Editing a minibinder against a head decoration protein

The target was a head decoration protein from Pseudomonadota, and the sequence used may be one domain of it.

Target sequence: MNIQREPMHAGEFLLSEGAGTISREAINVSAGPALEPGQILGLVTSTGEFAPYNPTAEDGSENAQAILFGPLSTSDIVRRGRAVVRLAEVSEAHLTGLDLAAEKALAAHNVIVR

Starting binder, 76 residues: SREREYYVYDTEQRFLEENMPKMSEEEIEVYDRMMDEMDDPEVMERLVELPTDEELEEVMRKMLEETREEVRRERQ

Computed backbone of the complex, before any changes:
Amino acid sequence: MNIQREPMHAGEFLLSEGAGTISREAINVSAGPALEPGQILGLVTSTGEFAPYNPTAEDGSENAQAILFGPLSTSDIVRRGRAVVRLAEVSEAHLTGLDLAAEKALAAHNVIVR
Amino acid sequence: SREREYYVYDTEQRFLEENMPKMSEEEIEVYDRMMDEMDDPEVMERLVELPTDEELEEVMRKMLEETREEVRRERQ
């Protein structure tokens, strides 16, 4: 059987969010491979860029702070994107990189994993 | 529907990546304005009603041209 995974679409992980634009922000994302919507992100403090959440990092990205809203292509330079950063309910099944620490950190920003 | 709205957002992100490869301060401002337009319910309602991808991308191209001109004028 040949199983093809359909790509995650922008906002597919998002169950609810605050009114207007309060839940989403424009962000810079570090150069790197393509990322799908639902990628959990942490902020690299020296650059101010978001990168994939990495619980063993020491650069700030070990702290989950945001969830990538739309897809990003592979790039060798910084990328501009959007992320959910507060006041939202999100689907556990559609998140990339989720662990207990990330769920707790996101909850501190009122981003509730369901 | 929200699914159609997210499809429009997904399409715009790909469109902007193809048409805005550089991340200068000017282009970041253009990007942010384009994305803020998508958060305007009146704009989104009009975009989700467009029947084809070609019409959607044509509107986005016009929005991008206008936004670039606006930002450039304001930065003079």

The site on the target combined strands carrying three arginines, R24, R80 and R82, with loops that included H9 to E12 and F69 to V78. The binder faced it with two helices and their connecting loop. All structures and binding effects here were computed rather than measured, and could be mistaken.

The first design made Y31->E in binder helix 2, where the tyrosine lay against target R80 and G81. The edit was predicted to weaken the interaction and was dropped. The glutamate still touched R80 but lost G81, while binder M23 came off R80 and binder Q13 picked up target L72. No salt bridge appeared, suggesting that simply placing an acid near an arginine was not enough.

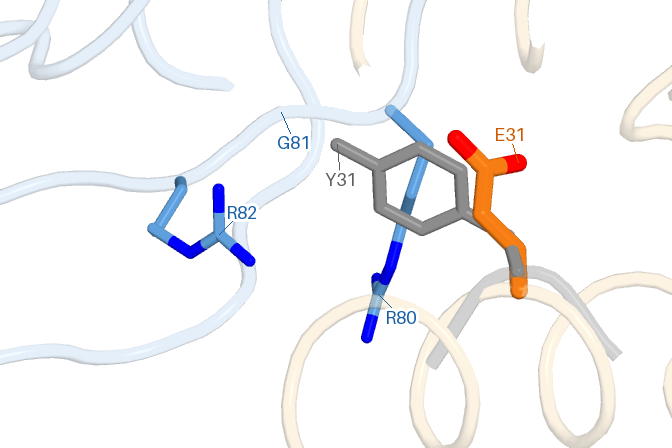
Y31->E beside target R80, G81 and R82, with the old side chain gray, the new one orange and target residues blue. Throughout, dashed lines are the polar contacts of just the one model drawn; only those that persist from model to model count as bonds in the text.

The next edit was R2->V in helix 1, where the arginine grazed target L14. Against the starting design, it was predicted to give a better binder, and it was carried forward. The valine made no lasting contact with the target, so the contacts did not explain the gain.

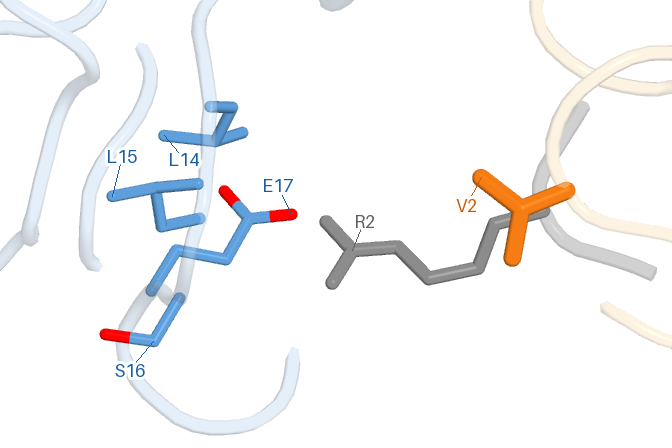
R2->V near target L14, L15, S16 and E17.

K22->Y changed a binder loop lysine that brushed target I77. Once it was in the sequence, predicted affinity was much lower, and K22 stayed. The variant could not be placed reliably on the target. A bulky ring may have suited this loop poorly, but the lysine's slight contact gave little to go on.

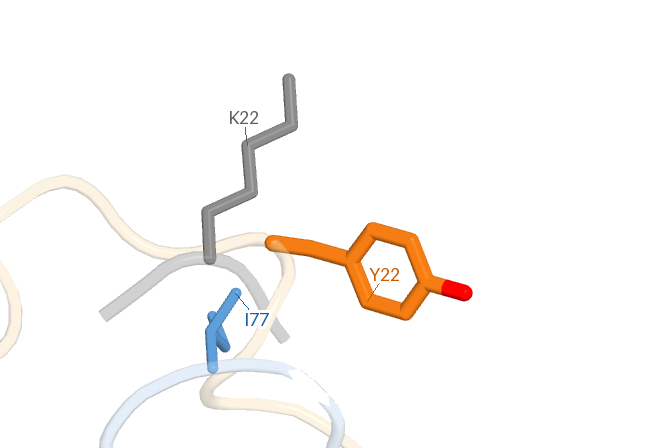
K22->Y beside target I77, with the variant overlaid on the earlier pose.

Y9->D in helix 1 came together with D32->V in helix 2. Binder Y9 rested on target A10 and F69 and hydrogen bonded to R24, while binder D32 formed a salt bridge with target R80. The pair was computed to fall far short of the best design so far and was discarded. No dependable binding arrangement emerged. Losing either the ring's packing or the charge pair could have been responsible.

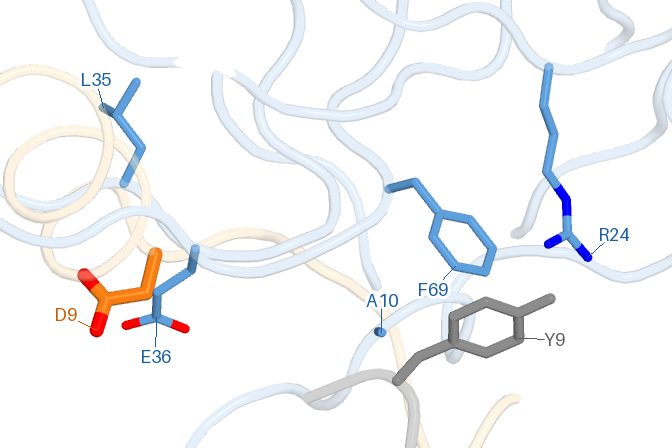
Y9->D among target A10, R24 and F69, with the variant overlaid on the earlier pose.

Another design combined Y9->I, at the same tyrosine, with I28->L in helix 2, where the isoleucine leaned on target R80. Of the two, this variant and the best design so far, the earlier design was by far the better predicted binder. The variant's position on the target was uncertain. Isoleucine at position 9 offered no hydroxyl for target R24, a plausible cost that could not be separated from the other edit.

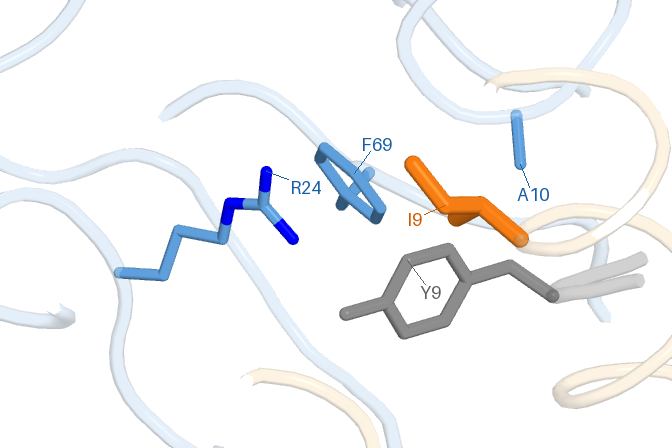
Y9->I with target A10, R24 and F69.

I28->F then replaced that isoleucine beside target R80 on its own. With it swapped in, the binder ended up much weaker in the prediction, so I28 stayed. The binder shifted on the target, the phenylalanine only skimmed target N28, and binder Q13 lost target P71. The ring was probably too large for the space the isoleucine had filled.

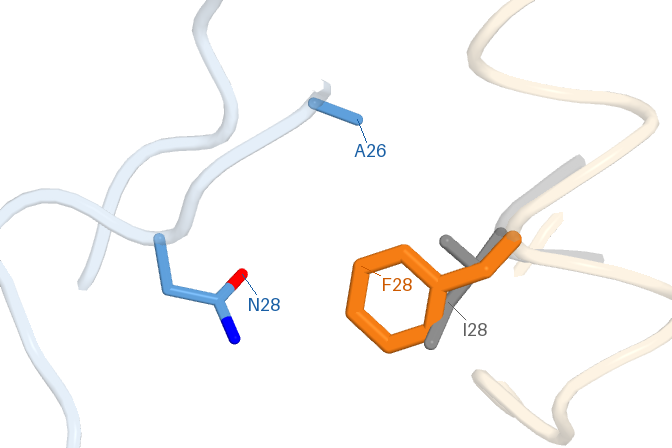
I28->F near target A26 and N28, with the old binder overlaid on the new pose.

Y9->E put an acid in place of the tyrosine touching target A10, R24 and F69. It was predicted to weaken the interaction greatly and was not kept. The glutamate formed a salt bridge with R24 and still met F69, but lost A10. A complementary charge apparently could not replace a broad ring tipped with a hydrogen-bonding group.

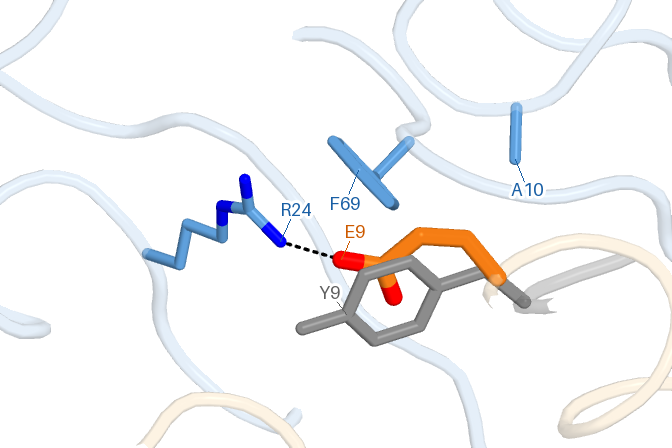
Y9->E with target A10, R24 and F69.

M35->F changed a helix 2 methionine that lay against target R82. Compared with the best design so far, the result was a better predicted binder, and the edit was carried forward. The phenylalanine spread across target A26, R80, G81 and R82, with a backbone hydrogen bond to R82. Binder E12 gained a salt bridge to R82, although binder Q13 lost target P71 and binder Y31 lost target G81. The flat ring likely covered this strand surface more fully, helped by the absence of a side chain at G81.

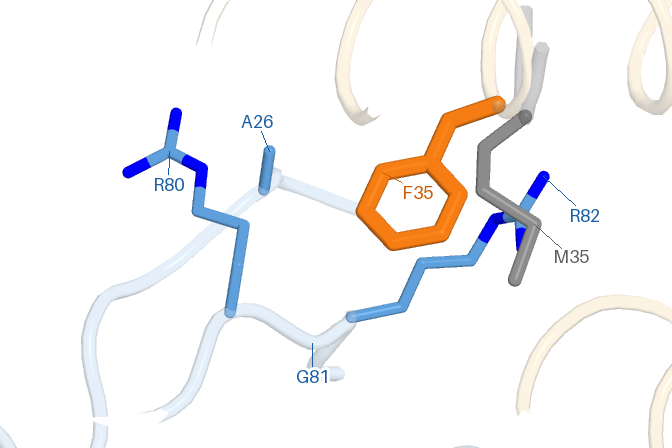
M35->F with target A26, R80, G81 and R82.

E12->G and P21->S came next. Binder E12, in helix 1, held that salt bridge to target R82, and binder P21, in the loop, lightly touched target I77. With both in the sequence, predicted affinity was about the same, and neither was kept. The glycine made no lasting contact, and the serine still brushed I77. Binder Y31 regained target G81, binder Y9 lost a contact with R82, and binder F35 lost target A26 and R80. The salt bridge seemed dispensable, unless other changes offset its loss.

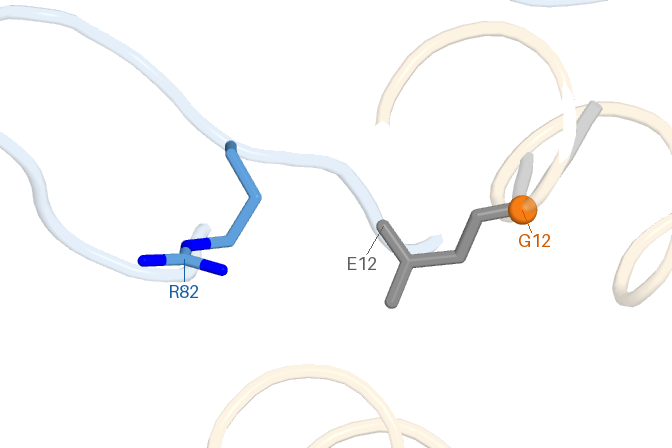
E12->G on the binder beside target R82.

Y6->F was paired with I28->L. Binder Y6, in helix 1, sat against target H9 and E12, and binder I28 against target R80. In the prediction, this pair greatly underperformed the best design so far and was dropped. The leucine still reached R80, whereas the phenylalanine had no stable hold on the target. The tyrosine hydroxyl may have helped seat the ring on this polar loop, though I28->L had also been part of an earlier large loss.

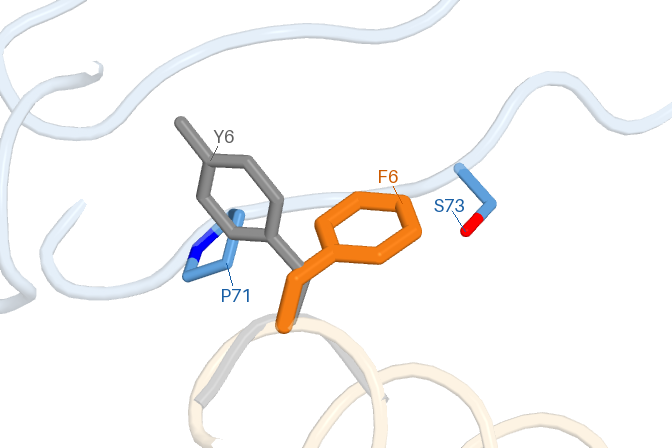
Y6->F with target P71 and S73, with the old binder overlaid on the new pose.

The following design joined E17->A to I28->M. Binder E17, in helix 1, hydrogen bonded to the side chain and backbone of target S73, while binder I28 met target R80. Between this variant and the best design so far, the prediction strongly favored the earlier design. The variant had no trustworthy placement. Alanine may have been too short to reach the S73 loop, or methionine may have fitted poorly at position 28.

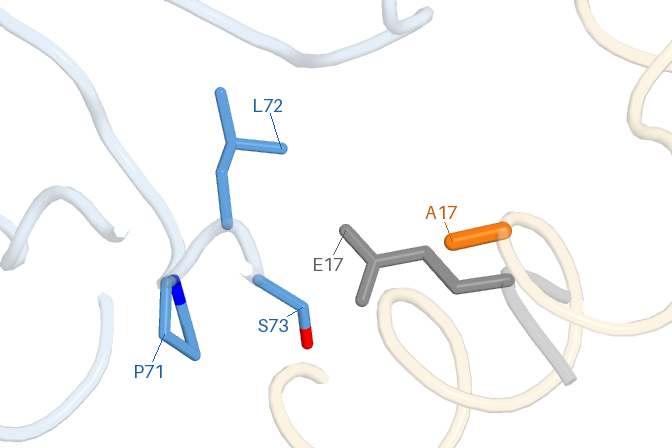
E17->A on the binder near target P71, L72 and S73.

Y9->R and Y31->F replaced two binder tyrosines, the first touching target A10, R24, F69 and R82, the second target R80. With these swapped in, the binder was predicted to be far weaker, and both tyrosines stayed. The arginine kept F69 but brought its positive charge close to R24, and the phenylalanine kept R80. Binder D10 lost target P71 as binder Q13 gained it, binder E12 lost its salt bridge, and binder F35 lost target A26. Charge repulsion was a likely contributor, but was not isolated.

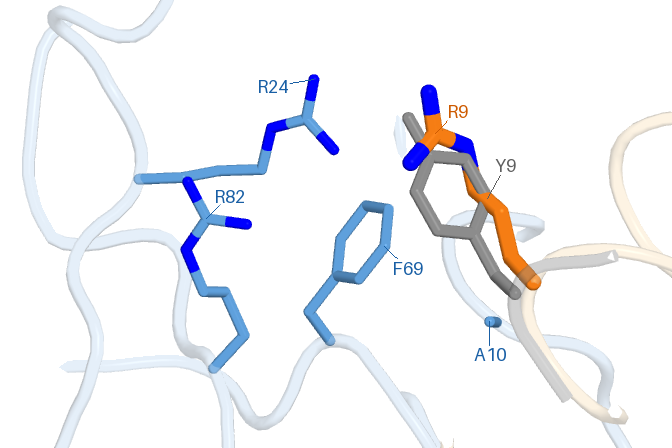
Y9->R with target A10, R24, F69 and R82.

Y7->E and E17->M both lay in helix 1. Binder Y7 had no lasting target contact, and binder E17 held its hydrogen bonds to target S73. Together the edits were predicted to strengthen the interaction, and both were carried forward. The new glutamate just reached target H9, while the methionine lay along target L72, S73 and R79. Packing by a long nonpolar chain may have outweighed the lost hydrogen bonds, although neither edit was tried alone.

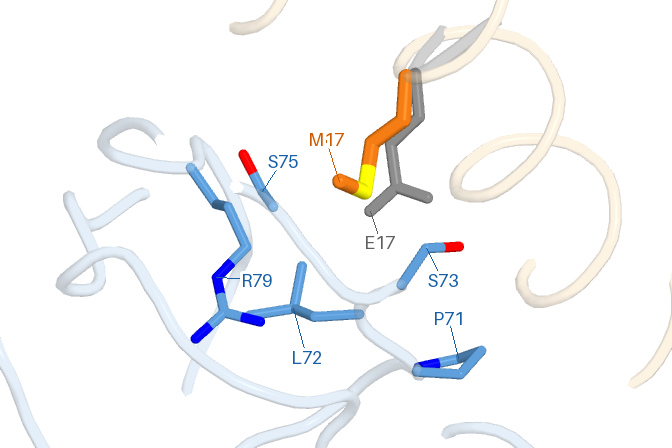
E17->M on the binder with target P71, L72, S73, S75 and R79.

Y31->F, now alone, removed the hydroxyl from the helix 2 tyrosine on target R80. Against the best design so far, it was predicted to leave a far poorer binder and was dropped. The ring still met R80, and binder F35 even regained a backbone hydrogen bond to target R82. The hydroxyl appeared to matter, but the contacts did not show why.

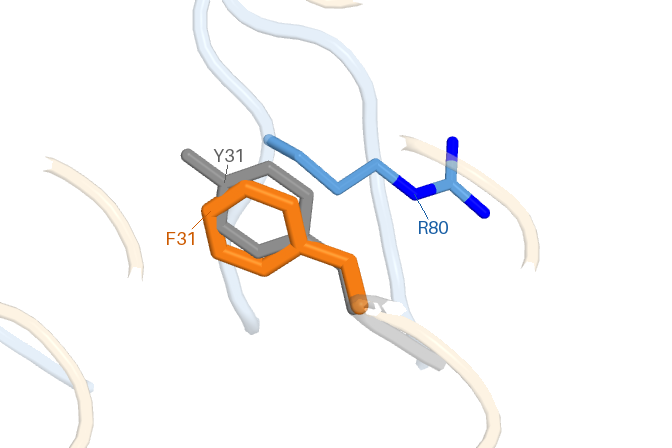
Y31->F beside target R80.

M17->V changed the helix 1 methionine lying on target L72, S73 and R79. Once valine was there, computed affinity was much lower, so M17 stayed. No reliable complex was obtained. As with alanine earlier, the side chain may have lacked the reach that glutamate and methionine shared, and valine also tends to be less favorable in a helix.

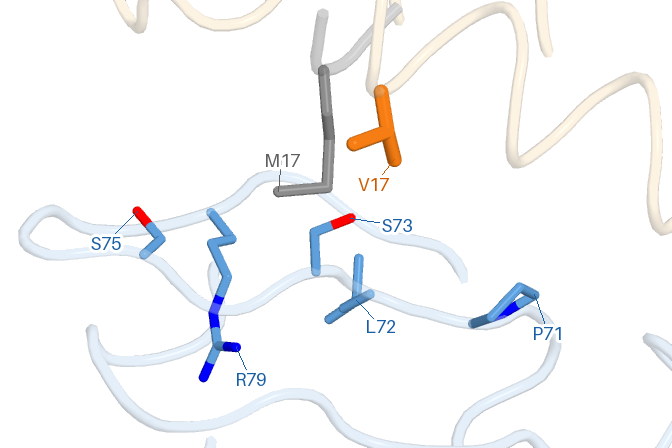
M17->V with target P71, L72, S73, S75 and R79.

Y31->P returned to the binder tyrosine against target R80. Its predicted standing was far below the best design so far, and it was discarded. The proline still touched R80. It may have strained helix 2, but phenylalanine had also been costly here, so losing the tyrosine could have been enough.

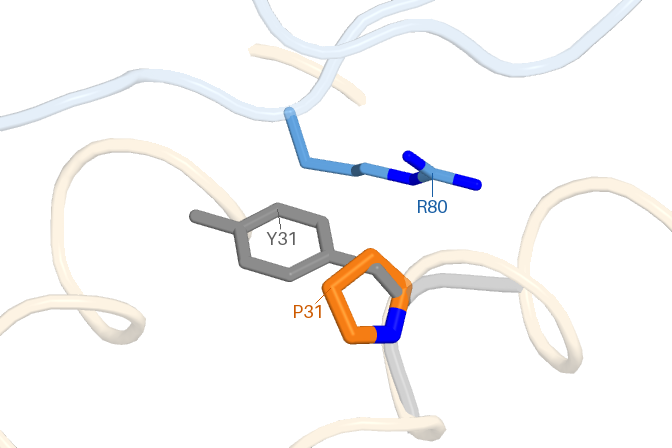
Y31->P beside target R80.

F35->M and D39->K were made together in helix 2. Binder F35 covered target A26 and R80 to R82, and binder D39 hydrogen bonded to target T21 and paired with R82. Of the two designs, the best so far remained much the better predicted binder. The variant found no convincing position. It undid a favorable edit and put a positive charge where an acid had faced arginine, and both probably cost something.

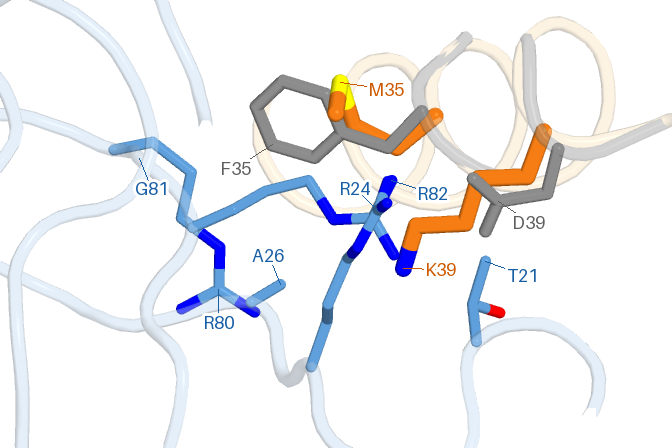
F35->M and D39->K with target T21, R24, A26 and R80 to R82, with the variant overlaid on the earlier pose.

Y9->L replaced the helix 1 tyrosine, which at this stage hydrogen bonded to target R24 and rested on F69. With leucine swapped in, modelled binding ended up far weaker, and Y9 stayed. The placement was too uncertain to give new contacts. Nonpolar bulk alone seemed no better a substitute than charge had been.

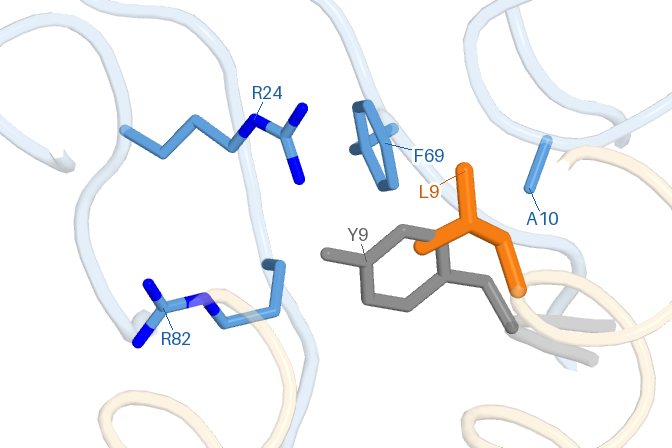
Y9->L with target A10, R24, F69 and R82.

Q13->E changed a helix 1 glutamine that touched target P71 and L72 and hydrogen bonded to the backbone of R80. The edit was predicted to weaken the interaction sharply and was not kept. The glutamate met target G70 and P71, without the L72 contact or the hydrogen bond. A likely reason was that an amide can donate a hydrogen bond to a backbone carbonyl, whereas a carboxylate cannot.

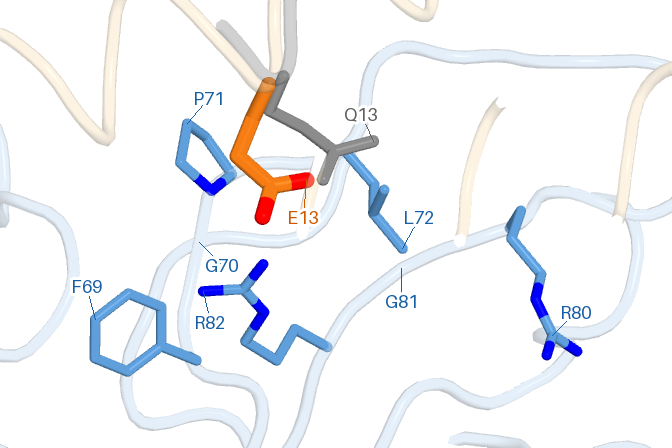
Q13->E with target F69 to L72 and R80 to R82.

The best design overall carried R2->V, Y7->E, E17->M and M35->F. It was predicted to bind far better than the start, with a confidently modelled interface.

Final sequence: SVEREYEVYDTEQRFLMENMPKMSEEEIEVYDRMFDEMDDPEVMERLVELPTDEELEEVMRKMLEETREEVRRERQ

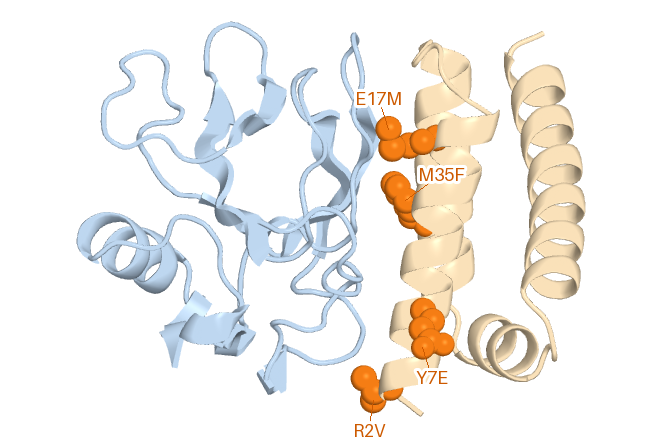
The final complex, with the target pale blue, the binder pale orange and side chains that differ from the start as orange spheres.

On binder helix 1, the predictions favored tyrosine at 9, joining target F69 and R24, and glutamine at 13, bonding to the target R80 backbone. They also favored a long side chain such as methionine at 17, against target L72, S73 and R79. Binder Y6 and D10 held the target loop around H9, and binder M23 covered target I77 to R80, though none of these was edited alone.

On helix 2, the favored arrangement surrounded target R80 with binder I28, Y31 and D32, laid binder F35 across the strands, and set binder D39 against target T21 and R82. Support for the two acids came only from contacts and paired edits. The predictions argued against replacing binder Y9 or Y31, even with acids near the target's arginines, and against an acid at 13, a short side chain at 17, or an aromatic ring at 22 or 28.